Interviewer: The target is a bacterial 2-iminobutanoate/2-iminopropanoate deaminase: MKVVHSDKAPKALGPYAQAIETNGMIFCSGQTGIDPATNTLVDGLEAQTRQVLSNLGVVLQEAGSSPSRVIKTTVFLADMQDFPVMNEIYGEFFGEHKPARTTVQVAGLPLDARVEIECIALAG

The starting binder is a nanobody, numbered sequentially along its chain: EVKLVESGGGLVQPGGSLRLSCAASGFAVEFYTVGWYRQTPGKQRDLVADIKFFGVTNYGDSVKGRFTISRDNTKNTVYLQMNSLKPEDTAVYYCARVVLRGGEWVFYWGQGTQVTVSS

Computed backbone of the complex, before any changes:
Amino acid sequence: MKVVHSDKAPKALGPYAQAIETNGMIFCSGQTGIDPATNTLVDGLEAQTRQVLSNLGVVLQEAGSSPSRVIKTTVFLADMQDFPVMNEIYGEFFGEHKPARTTVQVAGLPLDARVEIECIALAG
Amino acid sequence: EVKLVESGGGLVQPGGSLRLSCAASGFAVEFYTVGWYRQTPGKQRDLVADIKFFGVTNYGDSVKGRFTISRDNTKNTVYLQMNSLKPEDTAVYYCARVVLRGGEWVFYWGQGTQVTVSS
Repeated sequence: MKVVHSDKAPKALGPYAQAIETNGMIFCSGQTGIDPATNTLVDGLEAQTRQVLSNLGVVLQEAGSSPSRVIKTTVFLADMQDFPVMNEIYGEFFGEHKPARTTVQVAGLPLDARVEIECIALAG
Repeated sequence: EVKLVESGGGLVQPGGSLRLSCAASGFAVEFYTVGWYRQTPGKQRDLVADIKFFGVTNYGDSVKGRFTISRDNTKNTVYLQMNSLKPEDTAVYYCARVVLRGGEWVFYWGQGTQVTVSS
């Protein structure tokens, strides 16, 4: 089992890793729209969604993977009405690739974030 | 208001180099896909290079290995370094922010900057 860490993604501020690689698979922790340069949540749904996916991309790259190797995502929304905006940016990130996906509305997210996304990917 | 201002075009000899700049306002280049496109008279605008909001870069086949796209998030600027220039690189170069809206790719264009490669 290999712990994945990138200084270009938000630091893990608790008892978790950015990702764990095992058996040819990478299990990425959920990301919120925290800007790794300022360690603060960016303002607005669109900016948060872009930051979430950028943070996941950084972690995937550190593990030798890429968005095209993601097999499952889970999208957590504070409000399901945000789905259309999230979905468009998600489409920009994955392009023609279509991971298996779950999307749910939750009672709350850390720091009152509007979106959080986790993923599972194939290693390099 | 989304605004993109290109600069750095000019006349250059074959084999020479230029660096184009795209200064953005109304959005942070770190969070959006920004690309360089070029157009010769009577033709469509063709992708030269882009940098996706998540950092991945793409290049058109004819420029791969000669051109490099980059961004400076603190200056909110996207650059195109053009090396080993050829006469066929002569075109108006446009910067664009590209997003997906309603299932369609939407382009926010700059004004363009002329690049001429000639002896």

Designer: All structures and binding outcomes here are computer predictions, not measurements.

Interviewer: The binder's V99, in CDR3, only grazes the target's R50 and E92. Does V99I help or hurt?

Designer: Neither, by the prediction, so the starting design remains the running best. Isoleucine brushes the same residues just as lightly, and its extra carbon probably finds little to pack against.

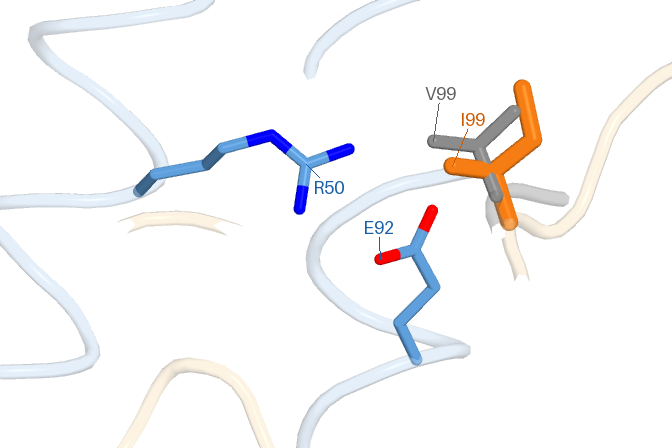
V99I beside target R50 and E92, with the old side chain gray, the new one orange and the target's residues blue. Here and below, any dashes link polar atoms that lie close in one sampled model; the text goes by what most predictions agree on, which may be fewer bonds.

Interviewer: Next to that valine, the binder's L100 rests against target E92 and hydrogen-bonds to it through the backbone. What would you expect from V99A with L100R?

Designer: Expect weaker binding, likely. The variant has no reliable modelled placement, so its contacts can't explain the loss. Alanine may undersupport the loop, or arginine may pack less well than leucine, but the two effects can't be separated.

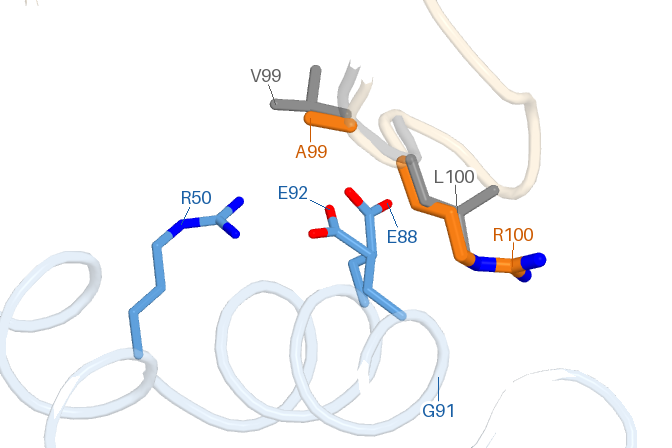
V99A and L100R with target R50, E88, G91 and E92.

Interviewer: The binder's G102 makes a backbone hydrogen bond to target E88. I'm worried G102E might wreck binding. Should I be?

Designer: No, it seems to leave predicted binding alone. The bond to E88 persists, plausibly because a backbone interaction needs no particular side chain. With nothing gained, glycine stays.

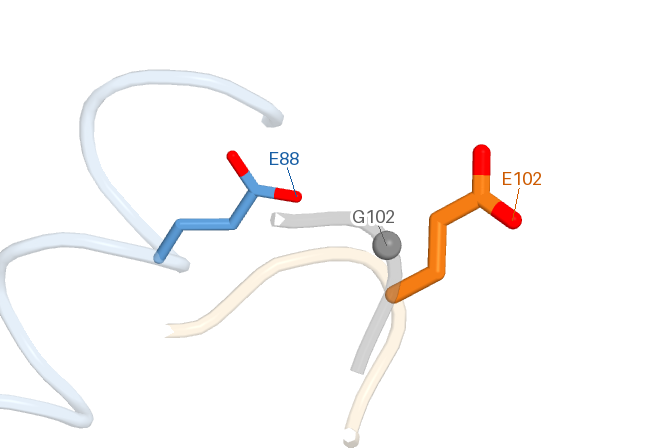
G102E with target E88.

Interviewer: In CDR1, the binder's F31 lies against target R50, and its backbone hydrogen-bonds to that residue. Is F31W harmful or helpful to the complex?

Designer: Harmful, according to the prediction. No trustworthy arrangement of the complex emerges, so I can only suggest that tryptophan's double ring is too bulky for the space beside R50.

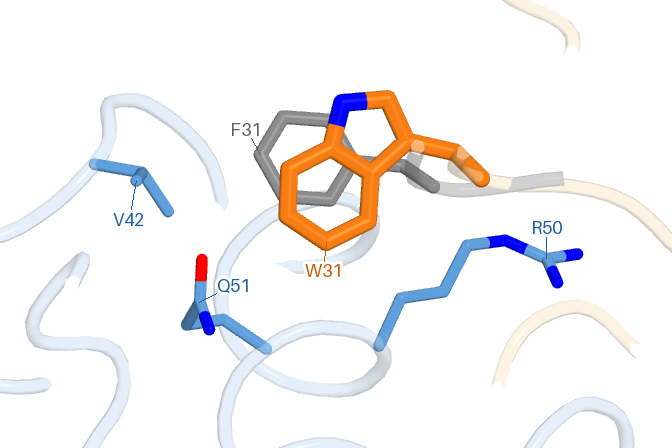
F31W with target V42, R50 and Q51.

Interviewer: Back at the binder's V99, with its glancing contact to target R50 and E92, does V99T help or hurt?

Designer: Neither: computed binding is about the same, and valine is kept. Threonine has a similar branched shape and stays at the fringe of those residues. Swapping a methyl for a hydroxyl apparently matters little here.

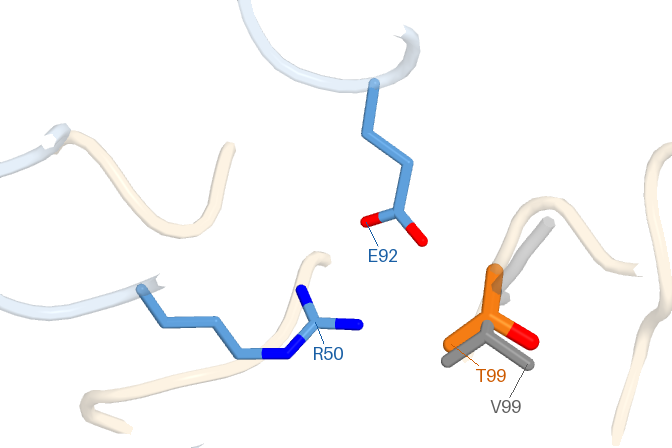
V99T with target R50 and E92.

Interviewer: The binder's Y32 hydrogen-bonds to target E46 and packs against both E46 and R50. What would you expect from Y32D?

Designer: Expect much weaker binding. The new contacts are uncertain, but aspartate removes the ring and would bring a negative charge toward E46. Lost packing and repulsion could both contribute.

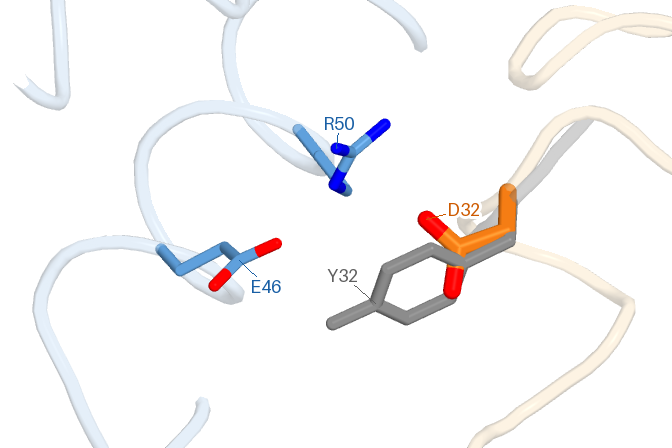
Y32D laid onto the earlier design's pose, with target E46 and R50.

Interviewer: In CDR2, the binder's F54 sits against the target's S54, P67 and F93. Should I worry about F54M?

Designer: Yes, binding is predicted to worsen, and where the methionine would sit is unclear. It is still hydrophobic, but a flexible chain may cover this patch less well than a broad, rigid ring.

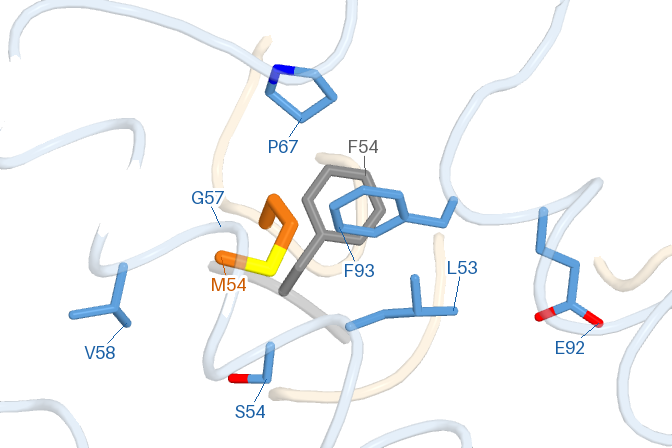
F54M with target L53, S54, G57, V58, P67, E92 and F93.

Interviewer: Take the binder's Y32 again, bonded to target E46 and leaning on R50. Is Y32V harmful or helpful?

Designer: Harmful, as modelled, with no dependable structure to inspect. Valine is uncharged, so repulsion can't account for every loss at this position. Both valine and aspartate lack tyrosine's reach, ring and hydroxyl, which is probably their shared problem.

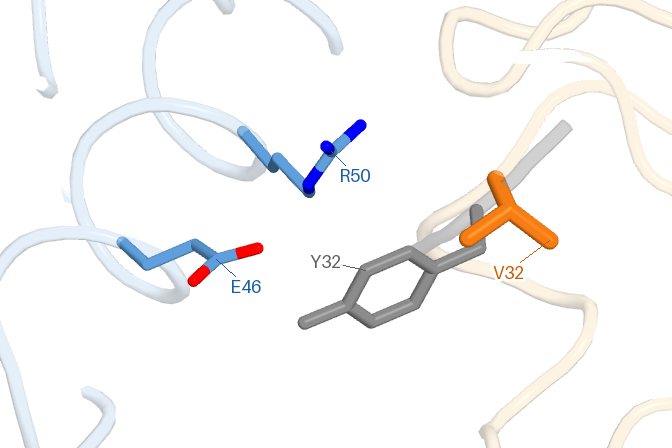
Y32V with target E46 and R50.

Interviewer: The binder's F31 contacts target R50, while its F53 nestles among target R50, L53, I89, E92 and F93. Does F31Y with F53E help or hurt?

Designer: It hurts predicted binding badly, and the binder has no convincing placement. I suspect the cost of putting glutamate into a largely hydrophobic patch near E92, though the tyrosine may share the blame. The starting design is still the running best.

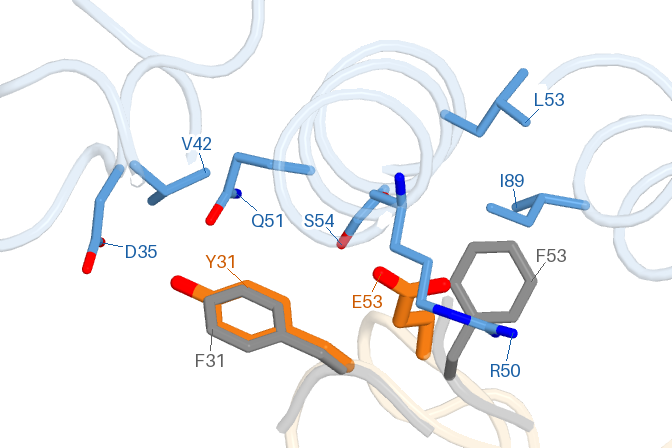
F31Y and F53E laid onto the earlier design's pose, with target D35, V42, R50, Q51, L53, S54 and I89.

Interviewer: The binder's E30 is near target D35, also negative, and its F54 touches target S54, P67 and F93. What would you expect from E30R with F54W?

Designer: Expect much stronger binding. This variant becomes the running best, and both substitutions carry forward. R30 forms a salt bridge with target D35 and a hydrogen bond to Q51, while W54 lies against target S54, E92 and F93. Elsewhere, binder F31 picks up target A47, and binder F53 loses its packing against E92. Turning repulsion into attraction probably helps, as may the larger ring, but neither can be credited alone.

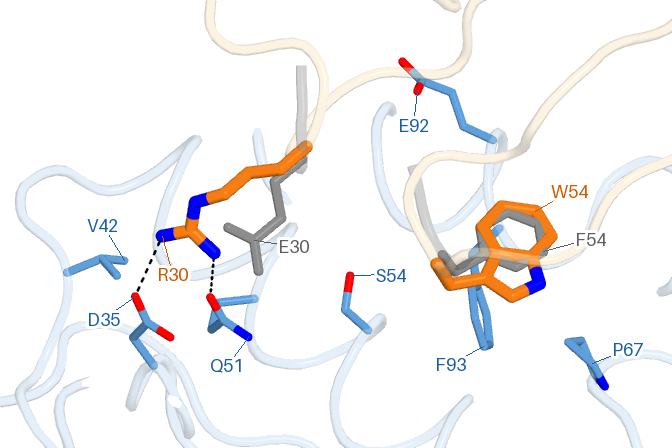
E30R and F54W with target D35, V42, Q51, S54, P67, E92 and F93.

Interviewer: So the binder's R30 now holds target D35 and Q51, and its W54 covers S54, E92 and F93. I'm worried about R30K with W54Y. Should I be?

Designer: Yes, predicted binding falls below the running best. Lysine keeps the salt bridge but loses the bond to Q51. Tyrosine packs against target S54 and F93 and hydrogen-bonds to the F93 backbone. Binder Y32 and F53 also gain packing against target E46 and E92, respectively. Those additions may not make up for arginine's wider bonding reach, tryptophan's surface, or both.

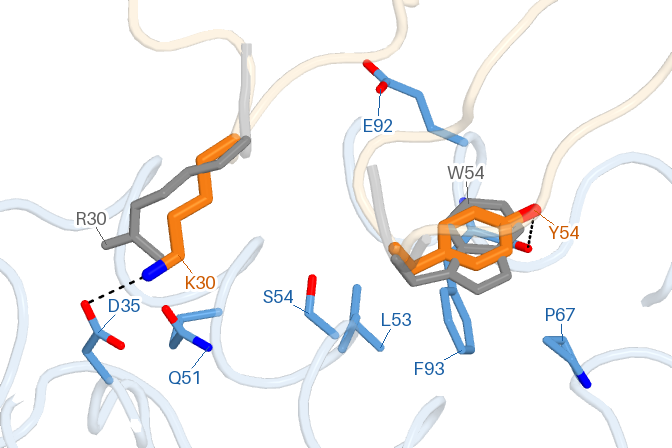
R30K and W54Y with target D35, Q51, L53, S54, P67, E92 and F93.

Interviewer: In the running best, V99 skims target R50 and E92, and L100 packs against target G91 and E92, with its backbone bonded to E92. Is V99Y with L100K harmful or helpful?

Designer: Very harmful in the prediction, which leaves the binding geometry unresolved. Tyrosine might crowd the loop, or lysine might be a poor replacement for leucine's compact hydrophobic shape. Both variants with a positive residue at 100 lose despite the acidic E92 nearby, but both also alter 99.

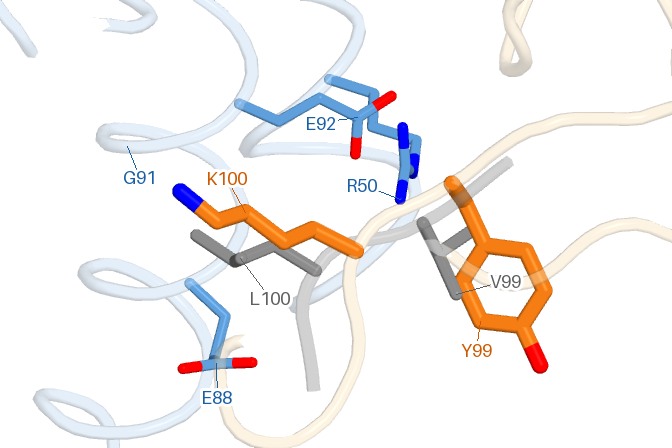
V99Y and L100K with target R50, E88, G91 and E92.

Interviewer: The binder's F53 currently sits among target R50, L53, I89 and F93. Does F53Y help or hurt?

Designer: It is predicted to hurt. Tyrosine retains R50, L53 and I89, hydrogen-bonds to the I89 backbone, and bonds through its own backbone to target S54, but it no longer packs against F93. Accommodating the hydroxyl probably disturbs a snug nonpolar fit, and new hydrogen bonds need not repay that cost.

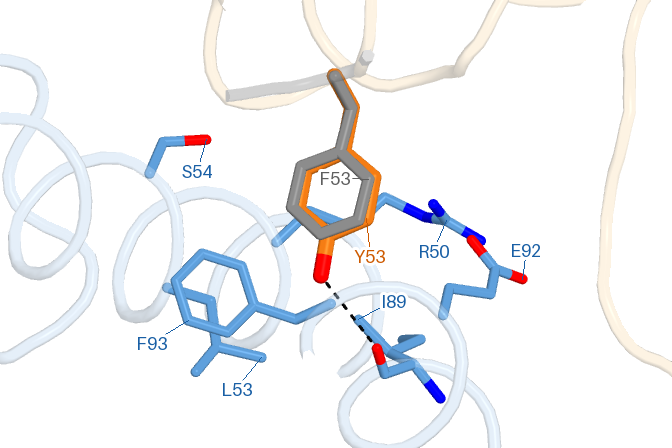
F53Y with target R50, L53, S54, I89, E92 and F93.

Interviewer: The binder's W54 spreads over target S54, E92 and F93. What would you expect from W54N?

Designer: Expect far weaker binding. There are no reliable new contacts to describe, but small, polar asparagine presumably can't cover the same surface. Together with the methionine variant, this suggests the site prefers a large aromatic side chain.

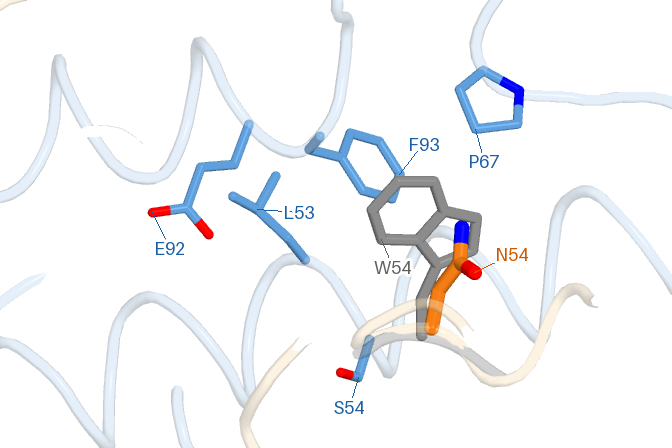
W54N laid onto the earlier design's pose, with target L53, S54, P67, E92 and F93.

Interviewer: In CDR3, the binder's W105 leans on target E92. Should I worry that W105V might spoil binding?

Designer: Yes, it is expected to weaken. Valine makes no consistent contact with the target, and although binder W54 gains target P67, that appears not to compensate. Valine is probably too short to reach E92.

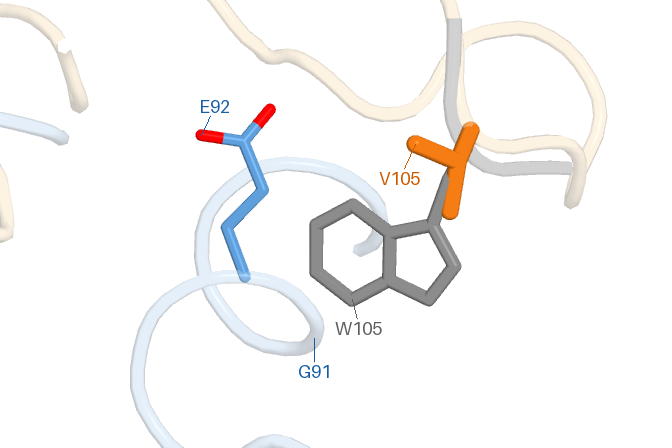
W105V with target G91 and E92.

Interviewer: The binder's R30 pairs with target D35 and Q51, and its F53 contacts target R50, L53, I89 and F93. Is R30K with F53L harmful or helpful?

Designer: Harmful, as computed. Lysine again keeps D35 and drops Q51. Leucine gives up phenylalanine's contacts for packing and a backbone hydrogen bond with target S54. Binder F31 gains target Q51, and binder W54 gains G57 and P67. Leaving the hydrophobic patch could explain the loss, as could the missing Q51 bond, since neither substitution is seen alone.

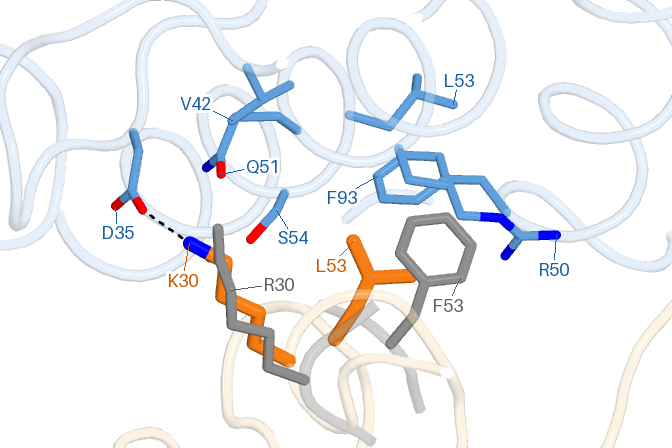
R30K and F53L with target D35, V42, R50, Q51, L53, S54 and F93.

Interviewer: In the running best, F31 packs against target A47 and R50, with its backbone bonded to R50. Does F31L help or hurt?

Designer: It helps predicted binding, and joins E30R and F54W in a new running best. Leucine preserves those interactions and adds packing against target Q51, while binder W54 gains target P67. A smaller, branched side chain may fit this helix more closely, which agrees with the loss for bulky tryptophan.

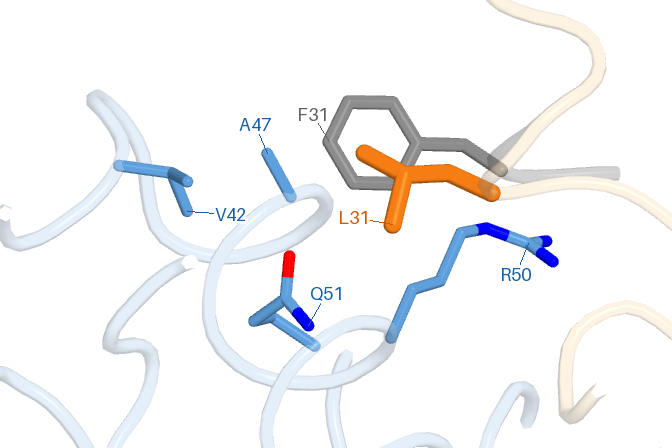
F31L with target V42, A47, R50 and Q51.

Interviewer: The binder's G102 still has its backbone bond to target E88. What would you expect from G102D?

Designer: Expect roughly unchanged binding, so glycine stays. Aspartate preserves the bond while placing its negative charge near E88, apparently at little cost. As with glutamate, the backbone seems to be what counts.

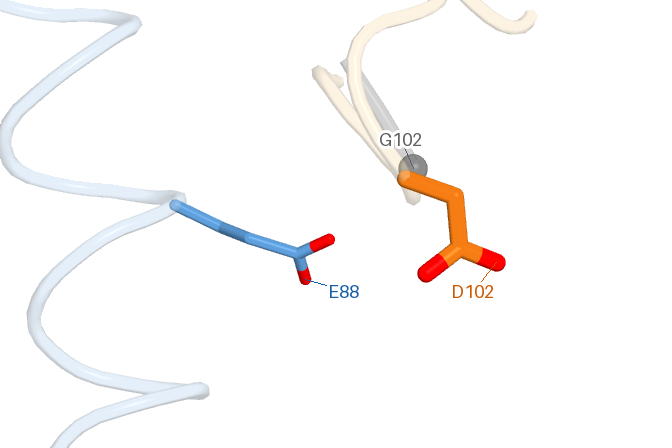
G102D with target E88.

Interviewer: Which design comes out best overall?

Designer: The one carrying E30R, F31L and F54W. It is predicted to bind far better than the start, with a confidently modelled interface. Its sequence is: EVKLVESGGGLVQPGGSLRLSCAASGFAVRLYTVGWYRQTPGKQRDLVADIKFWGVTNYGDSVKGRFTISRDNTKNTVYLQMNSLKPEDTAVYYCARVVLRGGEWVFYWGQGTQVTVSS

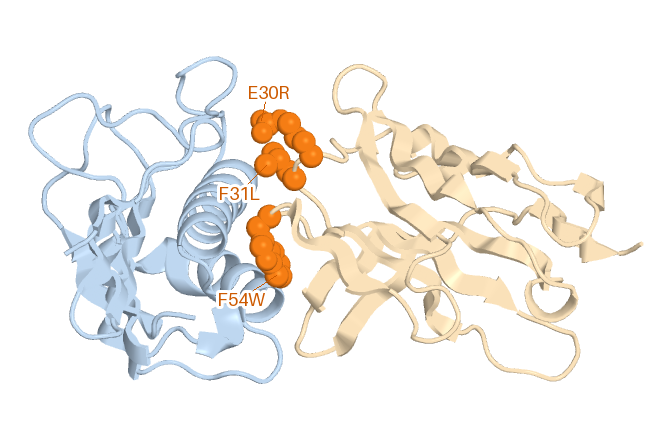
The final complex, with the target pale blue, the binder pale orange and the side chains from E30R, F31L and F54W as orange spheres.

Interviewer: What does this target want from a binder?

Designer: The predictions favor aromatic packing on a mostly helical surface, with polar partners around it. In CDR2, that means phenylalanine at 53 against target R50, L53, S54, I89 and F93, and a large ring at 54, where tryptophan covers target S54, G57, P67 and F93. In CDR1, they favor leucine at 31 against target A47, R50 and Q51, tyrosine at 32 for E46 and R50, and arginine at 30 facing D35 and Q51, although arginine's gain is seen only together with F54W.

In CDR3, they favor keeping W105 against target E92, and probably L100 against G91 and E92. Binder R101 forms salt bridges with target E46 and E92, but no variant probes it. Binder position 99 tolerates valine-like shapes and 102 tolerates acids, without predicted benefit.

They argue against shrinking the binder's side chains at 32 or 105, enlarging 31, losing the ring at 54 or adding polarity at 53, even when that offers new hydrogen bonds.